The target is a GDSL esterase/lipase from Acorus, possibly a single domain of it.

Target sequence: MSLLSTLSRRLKTLYSLGARKFVLLNINPNGCAPVVTAPMSGLCNEAINAAILYYNAHLRLLVDHLRLSMPDSKLVYINAYKIIRDIIDDPTHEGFSEVKQPCCKVSSNGLLCERGRSVCQRRNSYLYFDGLHVTDAVNALIARKAYGTNNIFEAYPTNVKNLARL

Starting nanobody (VHH), numbered sequentially along the chain: QVQLVESGGGLVQAGGSLRLSCAASGSISNIASMGWYRQAPGKQRELVAAILVNGVTTYADSVKGRFTISRDNAKNTVYLQMNSLKPGDTAVYYCNLVEFIINGIRFYWGQGTQVTVSS

In silico complex, binder last:
């Protein structure tokens, strides 16, 4: 809760300096990241994901509140959580073949790549690059959906293309 | 840098009780969840209990009714009260903390504390 109040103050500061168009991304389903799933035989930790959903729900409410309290502002909420969860649930639909294993060889703590190691051959088919971070392919997909999706569950209340025309 | 310090493990006879503690130290501003996992030799690490930022708790079916998770927000400390212990509860118990940051989370494990339940 205190993180969202800090974010709210920062956005209001930007608004007071003249910003009017905002794009806010929610938090990924990090209970499915390799650092979490490797010690759990590849299964997502849904308790971590539930905490993230709690935060994301409050972030969505904050966006609606800020739209009212910052006149003439336009705020778009990008549901990165849902976009990534959809990849996990149906990987081949978006061209992914590996949603559990990281592309790099991770260090013993499971988070970052080991120095001097090989990476996977087909990065564009992997969801995760290291123990926590998604690949550039996933970031590009999130960006494409943020820009042009017509699905209000992916971008709310509209996409970034429409935001840019306002 | 967050450090998780577990304590309270040990050897106990079946039917006995233990209370695990995990204190988080360092610069922590927004805890999303804290919890306990366990791993027996040759087995997968499994969630035992978690407490979320909103106070909601969740438990593995195998420990419901016997274990209770609680948190002291002022101390950034999570507790696991383990009652009616069984030999099958023998494992290394790991504390977990998830911290919200802008645009993400940080994820921390403790080094683990051994719990051994003798028959």

Every structure and binding effect described here was predicted by computation, not measured.

## Valine at 52

The short version for valine in place of the binder's Leu52: likely better binding. This CDR2 leucine had rested against the target's helical Ala47, Ala50 and Ala51, whereas valine kept only Ala47. Elsewhere, binder Tyr37 met target Pro39, binder Leu47 made a backbone hydrogen bond with that proline, and binder Phe107 reached target Leu111. Binder Asn30 lost its hydrogen bonds to target Ser2 and Leu3, and binder Val53 left target Tyr54. The shorter side chain may have let the nanobody settle differently. This variant became the reference.

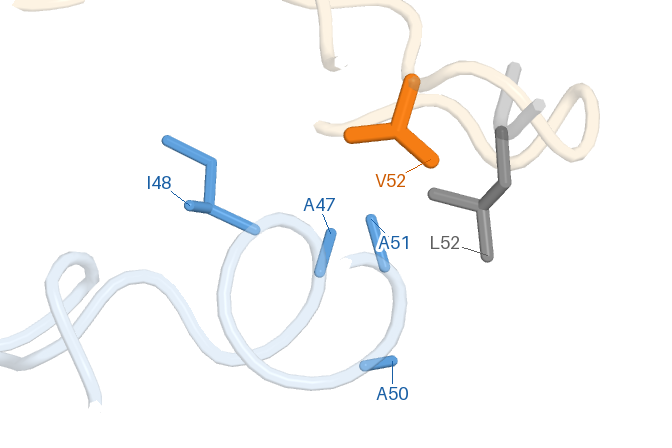
Valine (orange) in place of Leu52 (gray), with target Ala47, Ile48, Ala50 and Ala51 in blue. Each close-up shows one of several predicted models, with close polar atoms joined by dashes; the text counts only contacts that most of the models share.

## Serine at 58

Relative to the reference, serine in place of Thr58 made a predicted equivalent binder. The CDR2 threonine had only grazed target Ala47, and serine only grazed target Asn45. Neither small hydroxyl side chain seemed to contribute much, and the reference stayed unchanged.

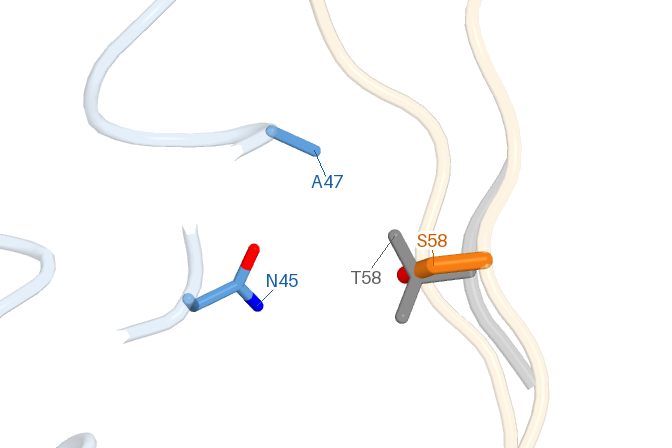
Serine in place of Thr58, with target Asn45 and Ala47.

## Isoleucine at 30

With isoleucine in place of its Asn30, the binder showed a large loss in predicted affinity. The CDR1 asparagine had lain against target Leu3, but isoleucine merely brushed Met1 and Leu3. Binder Leu47 and Trp109 also lost their hydrogen bonds to the backbone of target Pro39 and Asn109, respectively. A branched, greasy residue apparently fitted poorly here, even beside a leucine.

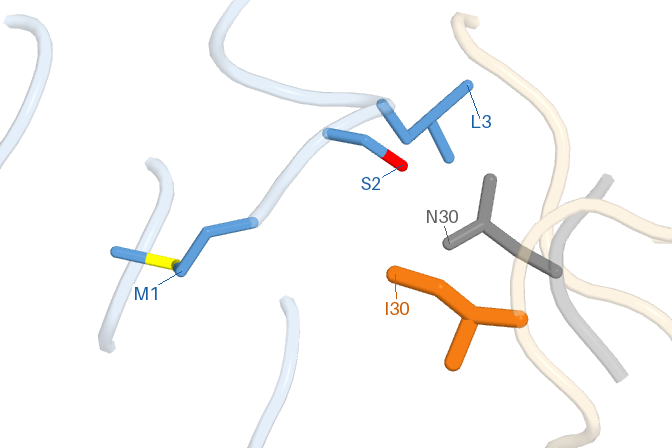
Isoleucine in place of binder Asn30, with target Met1, Ser2 and Leu3.

## Methionine at 104

Carrying methionine in place of Gly104, the modelled complex appeared less stable than the reference. Both residues at this CDR3 position only skimmed target Ile27, although binder Ile102 gained contact with target Leu7. The contacts did not explain the drop. Possibly the loop needed a backbone shape that glycine adopts more easily.

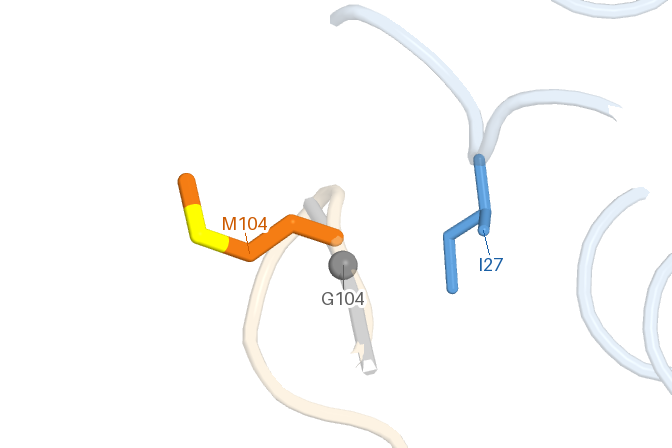
Methionine in place of Gly104, with target Ile27.

## Glutamine at 58

The short version for glutamine in place of Thr58: likely much better binding. Where threonine had just grazed target Ala47, glutamine sat against it and hydrogen-bonded to target Asn45. Its longer, amide-tipped side chain plausibly bridged a gap that threonine and serine could not. Binder Asn30 and Gln44 also gained hydrogen bonds to the backbone of target Leu3 and Ala38, respectively, while binder Phe107 lost target Leu132. This variant, with Val52 and Gln58, became the reference.

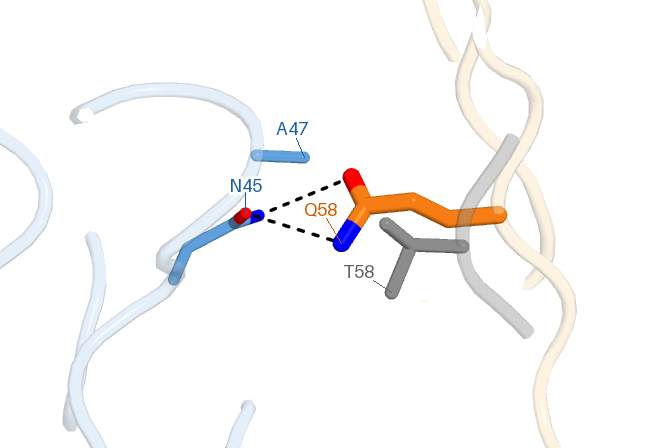
Glutamine in place of Thr58, with target Asn45 and Ala47.

## Phenylalanine at 101

Relative to the reference, phenylalanine in place of Ile101 made a far poorer binder in the prediction. The CDR3 isoleucine had made only glancing contact with target Leu3, Ile27 and Tyr55. The variant could not be placed reliably on the target, so there were no new contacts to compare. The ring may have crowded its neighbors or altered the loop's shape.

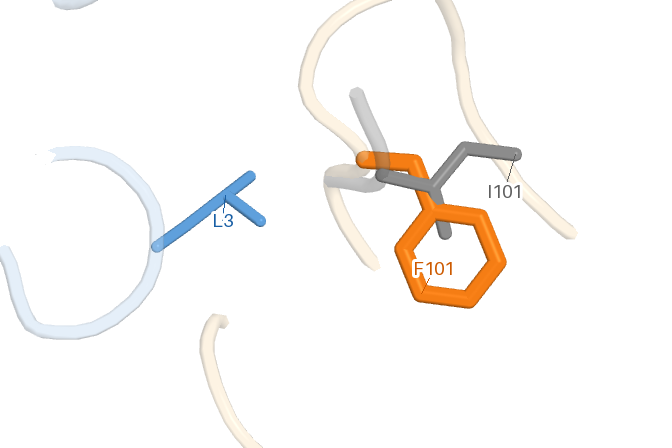
Phenylalanine in place of Ile101, with target Leu3.

## Threonine at 102

With threonine in place of Ile102, the binder lost a great deal of predicted affinity. The CDR3 isoleucine had nestled against Leu3 in the target's N-terminal helix, which threonine hardly reached. The hydrogen bond from binder Gln44 to target Ala38 also went. Threonine keeps isoleucine's branching but is shorter and polar, so the likely cost was lost hydrophobic contact.

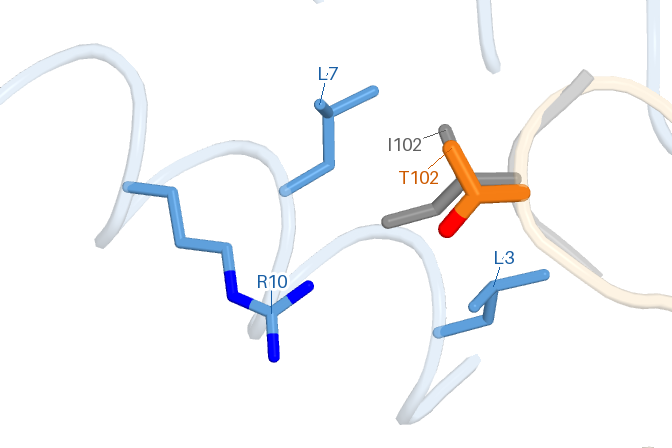
Threonine in place of Ile102, with target Leu3, Leu7 and Arg10.

## Leucine at 107

Carrying leucine in place of Phe107, the modelled complex appeared far less stable than the reference. The CDR3 ring had covered target Val35, Val36 and Leu111, while leucine only brushed the valines. Binder Gln44, Leu47 and Gln58 lost their hydrogen bonds to the target. In exchange, binder Tyr37 bonded to target Asn45, and binder Val53 and Asn54 met target Tyr54. Such scattered changes suggested that the broad ring had helped hold the whole nanobody in position.

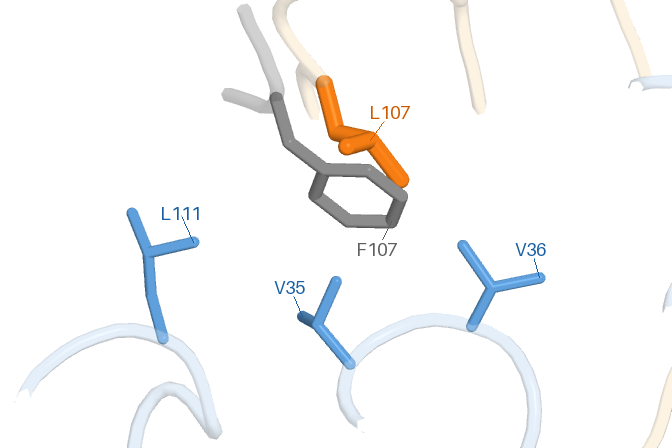
Leucine in place of Phe107, with target Val35, Val36 and Leu111.

## Aspartate at 104

The short version for aspartate in place of Gly104: likely worse binding. Like glycine, aspartate skimmed target Ile27, and it added only a faint contact with target Asn30. Next door, binder Ile105 lost target Leu132. Since both a greasy and a charged side chain had now hurt, glycine's flexibility or small size seemed the likeliest requirement.

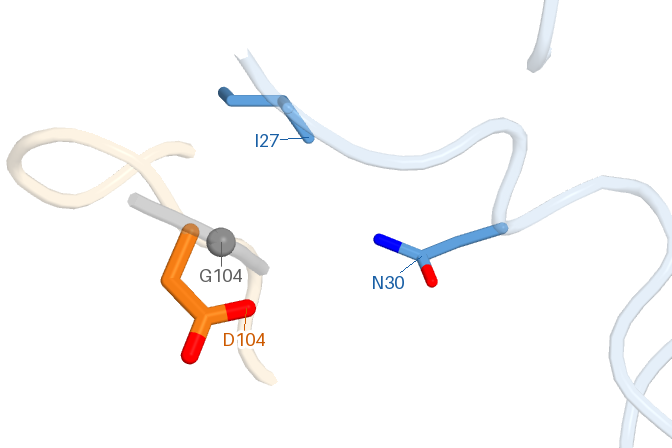
Aspartate in place of Gly104, with target Ile27 and Asn30.

## Asparagine at 105

Relative to the reference, asparagine in place of Ile105 was predicted to make a much poorer binder. The CDR3 isoleucine had sat against target Asn30 and Leu132, and the variant had no trustworthy binding position. A polar amide was probably a poor substitute for that nonpolar contact, even with a target asparagine close by.

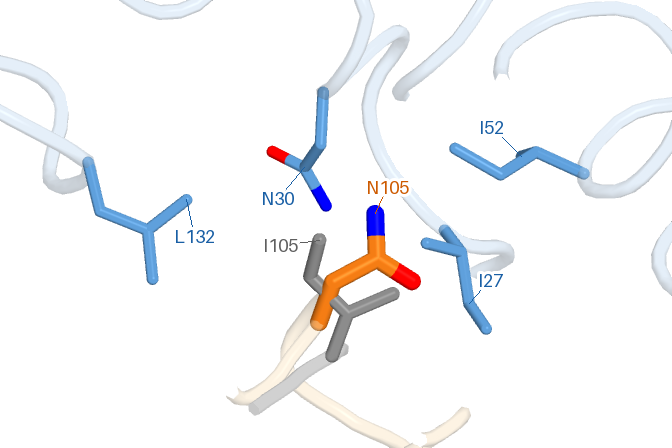
Asparagine in place of Ile105, overlaid on the reference pose, with target Ile27, Asn30, Ile52 and Leu132.

## Alanine at 102

With alanine in place of Ile102, the binder's computed affinity fell far below the reference. As with threonine, the contact with target Leu3 dwindled and binder Gln44 lost its bond to target Ala38. Alanine has no hydroxyl to blame, so the two swaps together pointed to missing hydrophobic bulk.

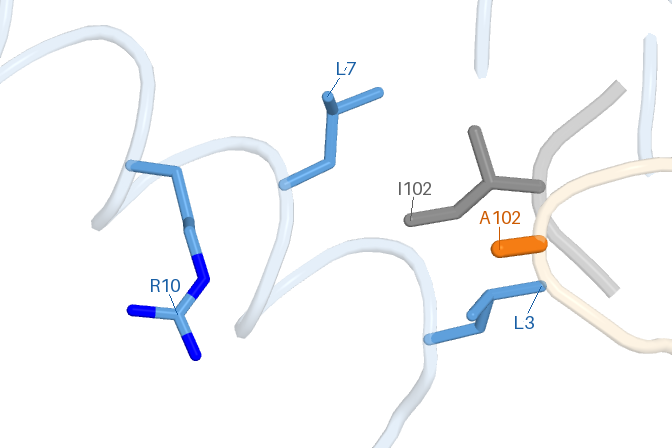
Alanine in place of Ile102, with target Leu3, Leu7 and Arg10.

## Tyrosine at 105

Carrying tyrosine in place of Ile105, the predicted complex looked much less stable than the reference. No dependable arrangement emerged to replace isoleucine's fit against target Asn30 and Leu132. The ring may have been too large for the site, or its hydroxyl too polar.

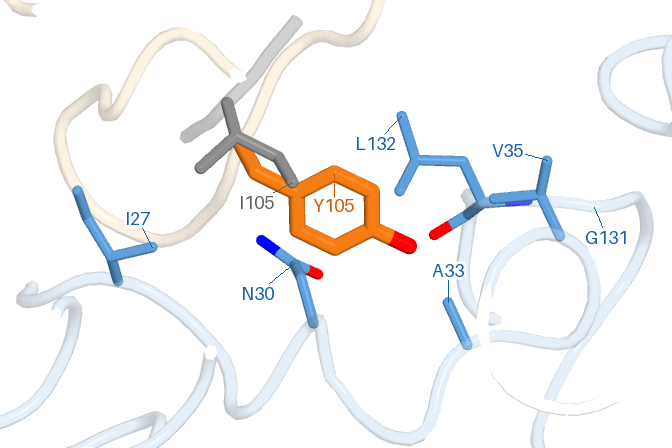
Tyrosine in place of Ile105, overlaid on the reference pose, with nearby target residues including Ile27, Asn30, Val35 and Leu132.

## Asparagine at 33

The short version for asparagine in place of Ser33: likely much worse binding. Both residues at this CDR1 position made only light contact with target Ile48, so the local contacts explained little. Binder Gln44 and Leu47 lost their hydrogen bonds to the backbone of target Ala38 and Pro39, hinting that the larger residue had nudged the framework out of place.

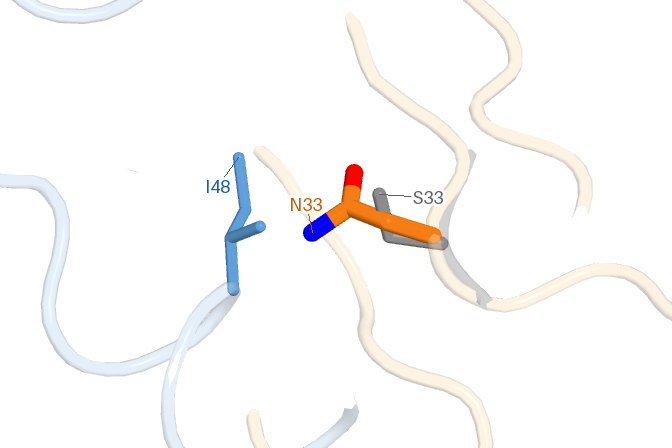
Asparagine in place of Ser33, with target Ile48.

## Leucine at 105

Relative to the reference, leucine in place of Ile105 gave a far poorer predicted binder. Leucine kept target Asn30 but traded Leu132 for Ile52. Binder Phe107 picked up target Leu132, and binder Trp109 stopped lying against target Asn109. Leucine matches isoleucine in size and greasiness, so the losses with all three replacements suggested a need for isoleucine's particular shape, branched close to the backbone.

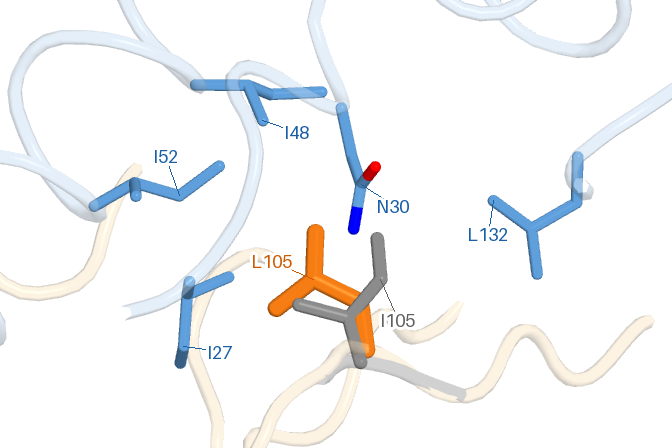
Leucine in place of Ile105, with target Ile27, Asn30, Ile48, Ile52 and Leu132.

## Methionine at 29

With methionine in place of Ser29, the binder showed a loss in predicted affinity. The CDR1 serine had made no consistent contact with the target, and methionine only just reached target Thr6. The contacts gave no clear reason, though a greasy side chain left mostly exposed would have had little to offer.

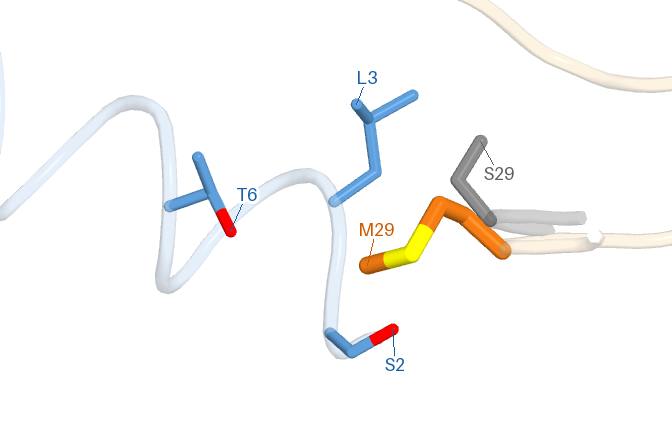
Methionine in place of Ser29, with target Ser2, Leu3 and Thr6.

## Leucine at 32

Carrying leucine in place of Ala32, the modelled complex appeared far more stable than the reference. The CDR1 alanine had scarcely reached target Ala51, whereas leucine fitted against Ile48, Ala51 and Ile52, along one face of a target helix. It probably filled a hydrophobic space that alanine had left open. Binder Gln44 lost its bond to target Ala38 here too, so that bond alone was unlikely to explain the earlier losses. This variant became the reference.

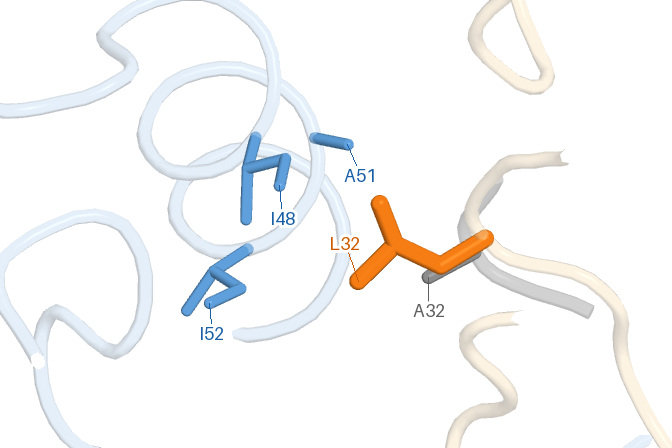
Leucine in place of Ala32, with target Ile48, Ala51 and Ile52.

## Glycine at 100

The short version for glycine in place of Phe100: likely much worse binding. The CDR3 ring had been seated against target Ile27, Ala51, Ile52 and Tyr55, and without it the variant had no well-defined position on the target. Glycine presumably emptied that hydrophobic site and may also have loosened the loop.

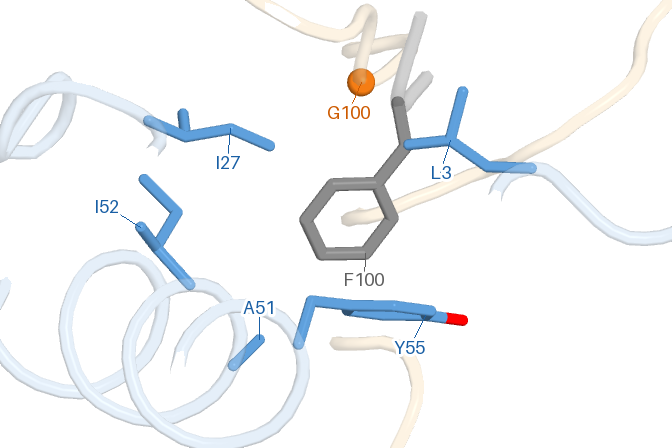
Glycine in place of Phe100, with target Leu3, Ile27, Ala51, Ile52 and Tyr55.

## The resulting design

The best design carried Leu32, Val52 and Gln58. It had a confidently modelled interface and was predicted to bind far better than the starting nanobody.

Final sequence: QVQLVESGGGLVQAGGSLRLSCAASGSISNILSMGWYRQAPGKQRELVAAIVVNGVTQYADSVKGRFTISRDNAKNTVYLQMNSLKPGDTAVYYCNLVEFIINGIRFYWGQGTQVTVSS

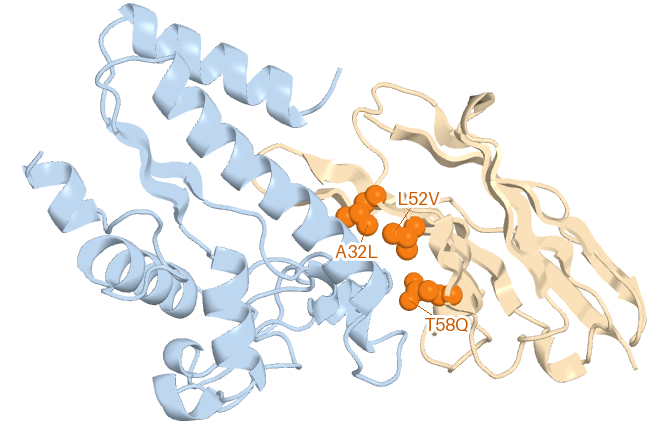
The whole final complex, with the target pale blue, the binder pale orange and the side chains that differ from the start as orange spheres.

## What this target wants

The predictions favored hydrophobic side chains of well-matched shape. In CDR3, that meant Phe100 against target Ile27, Ala51, Ile52 and Tyr55, Ile102 against Leu3, Ile105 against Asn30 and Leu132, and Phe107 against Val35, Val36 and Leu111. From CDR1, leucine at 32 covered the target's Ile48, Ala51 and Ile52.

In CDR2, they favored a compact valine at 52 beside target Ala47, and a glutamine at 58 long enough to hydrogen-bond to target Asn45. The framework contributed too, with binder Tyr37 and Leu47 at target Pro39, and binder Arg45 and Trp109 at target Asn109, though none of these positions was varied.

The predictions argued against shrinking the binder's residues at 100, 102 or 107, and against replacing Ile105, even with leucine. They also favored keeping binder Ser29, Asn30, Ser33, Ile101 and Gly104, where the bulkier or greasier replacements tried all did worse. Added size paid off only where the new side chain made a firm, chemically matched contact.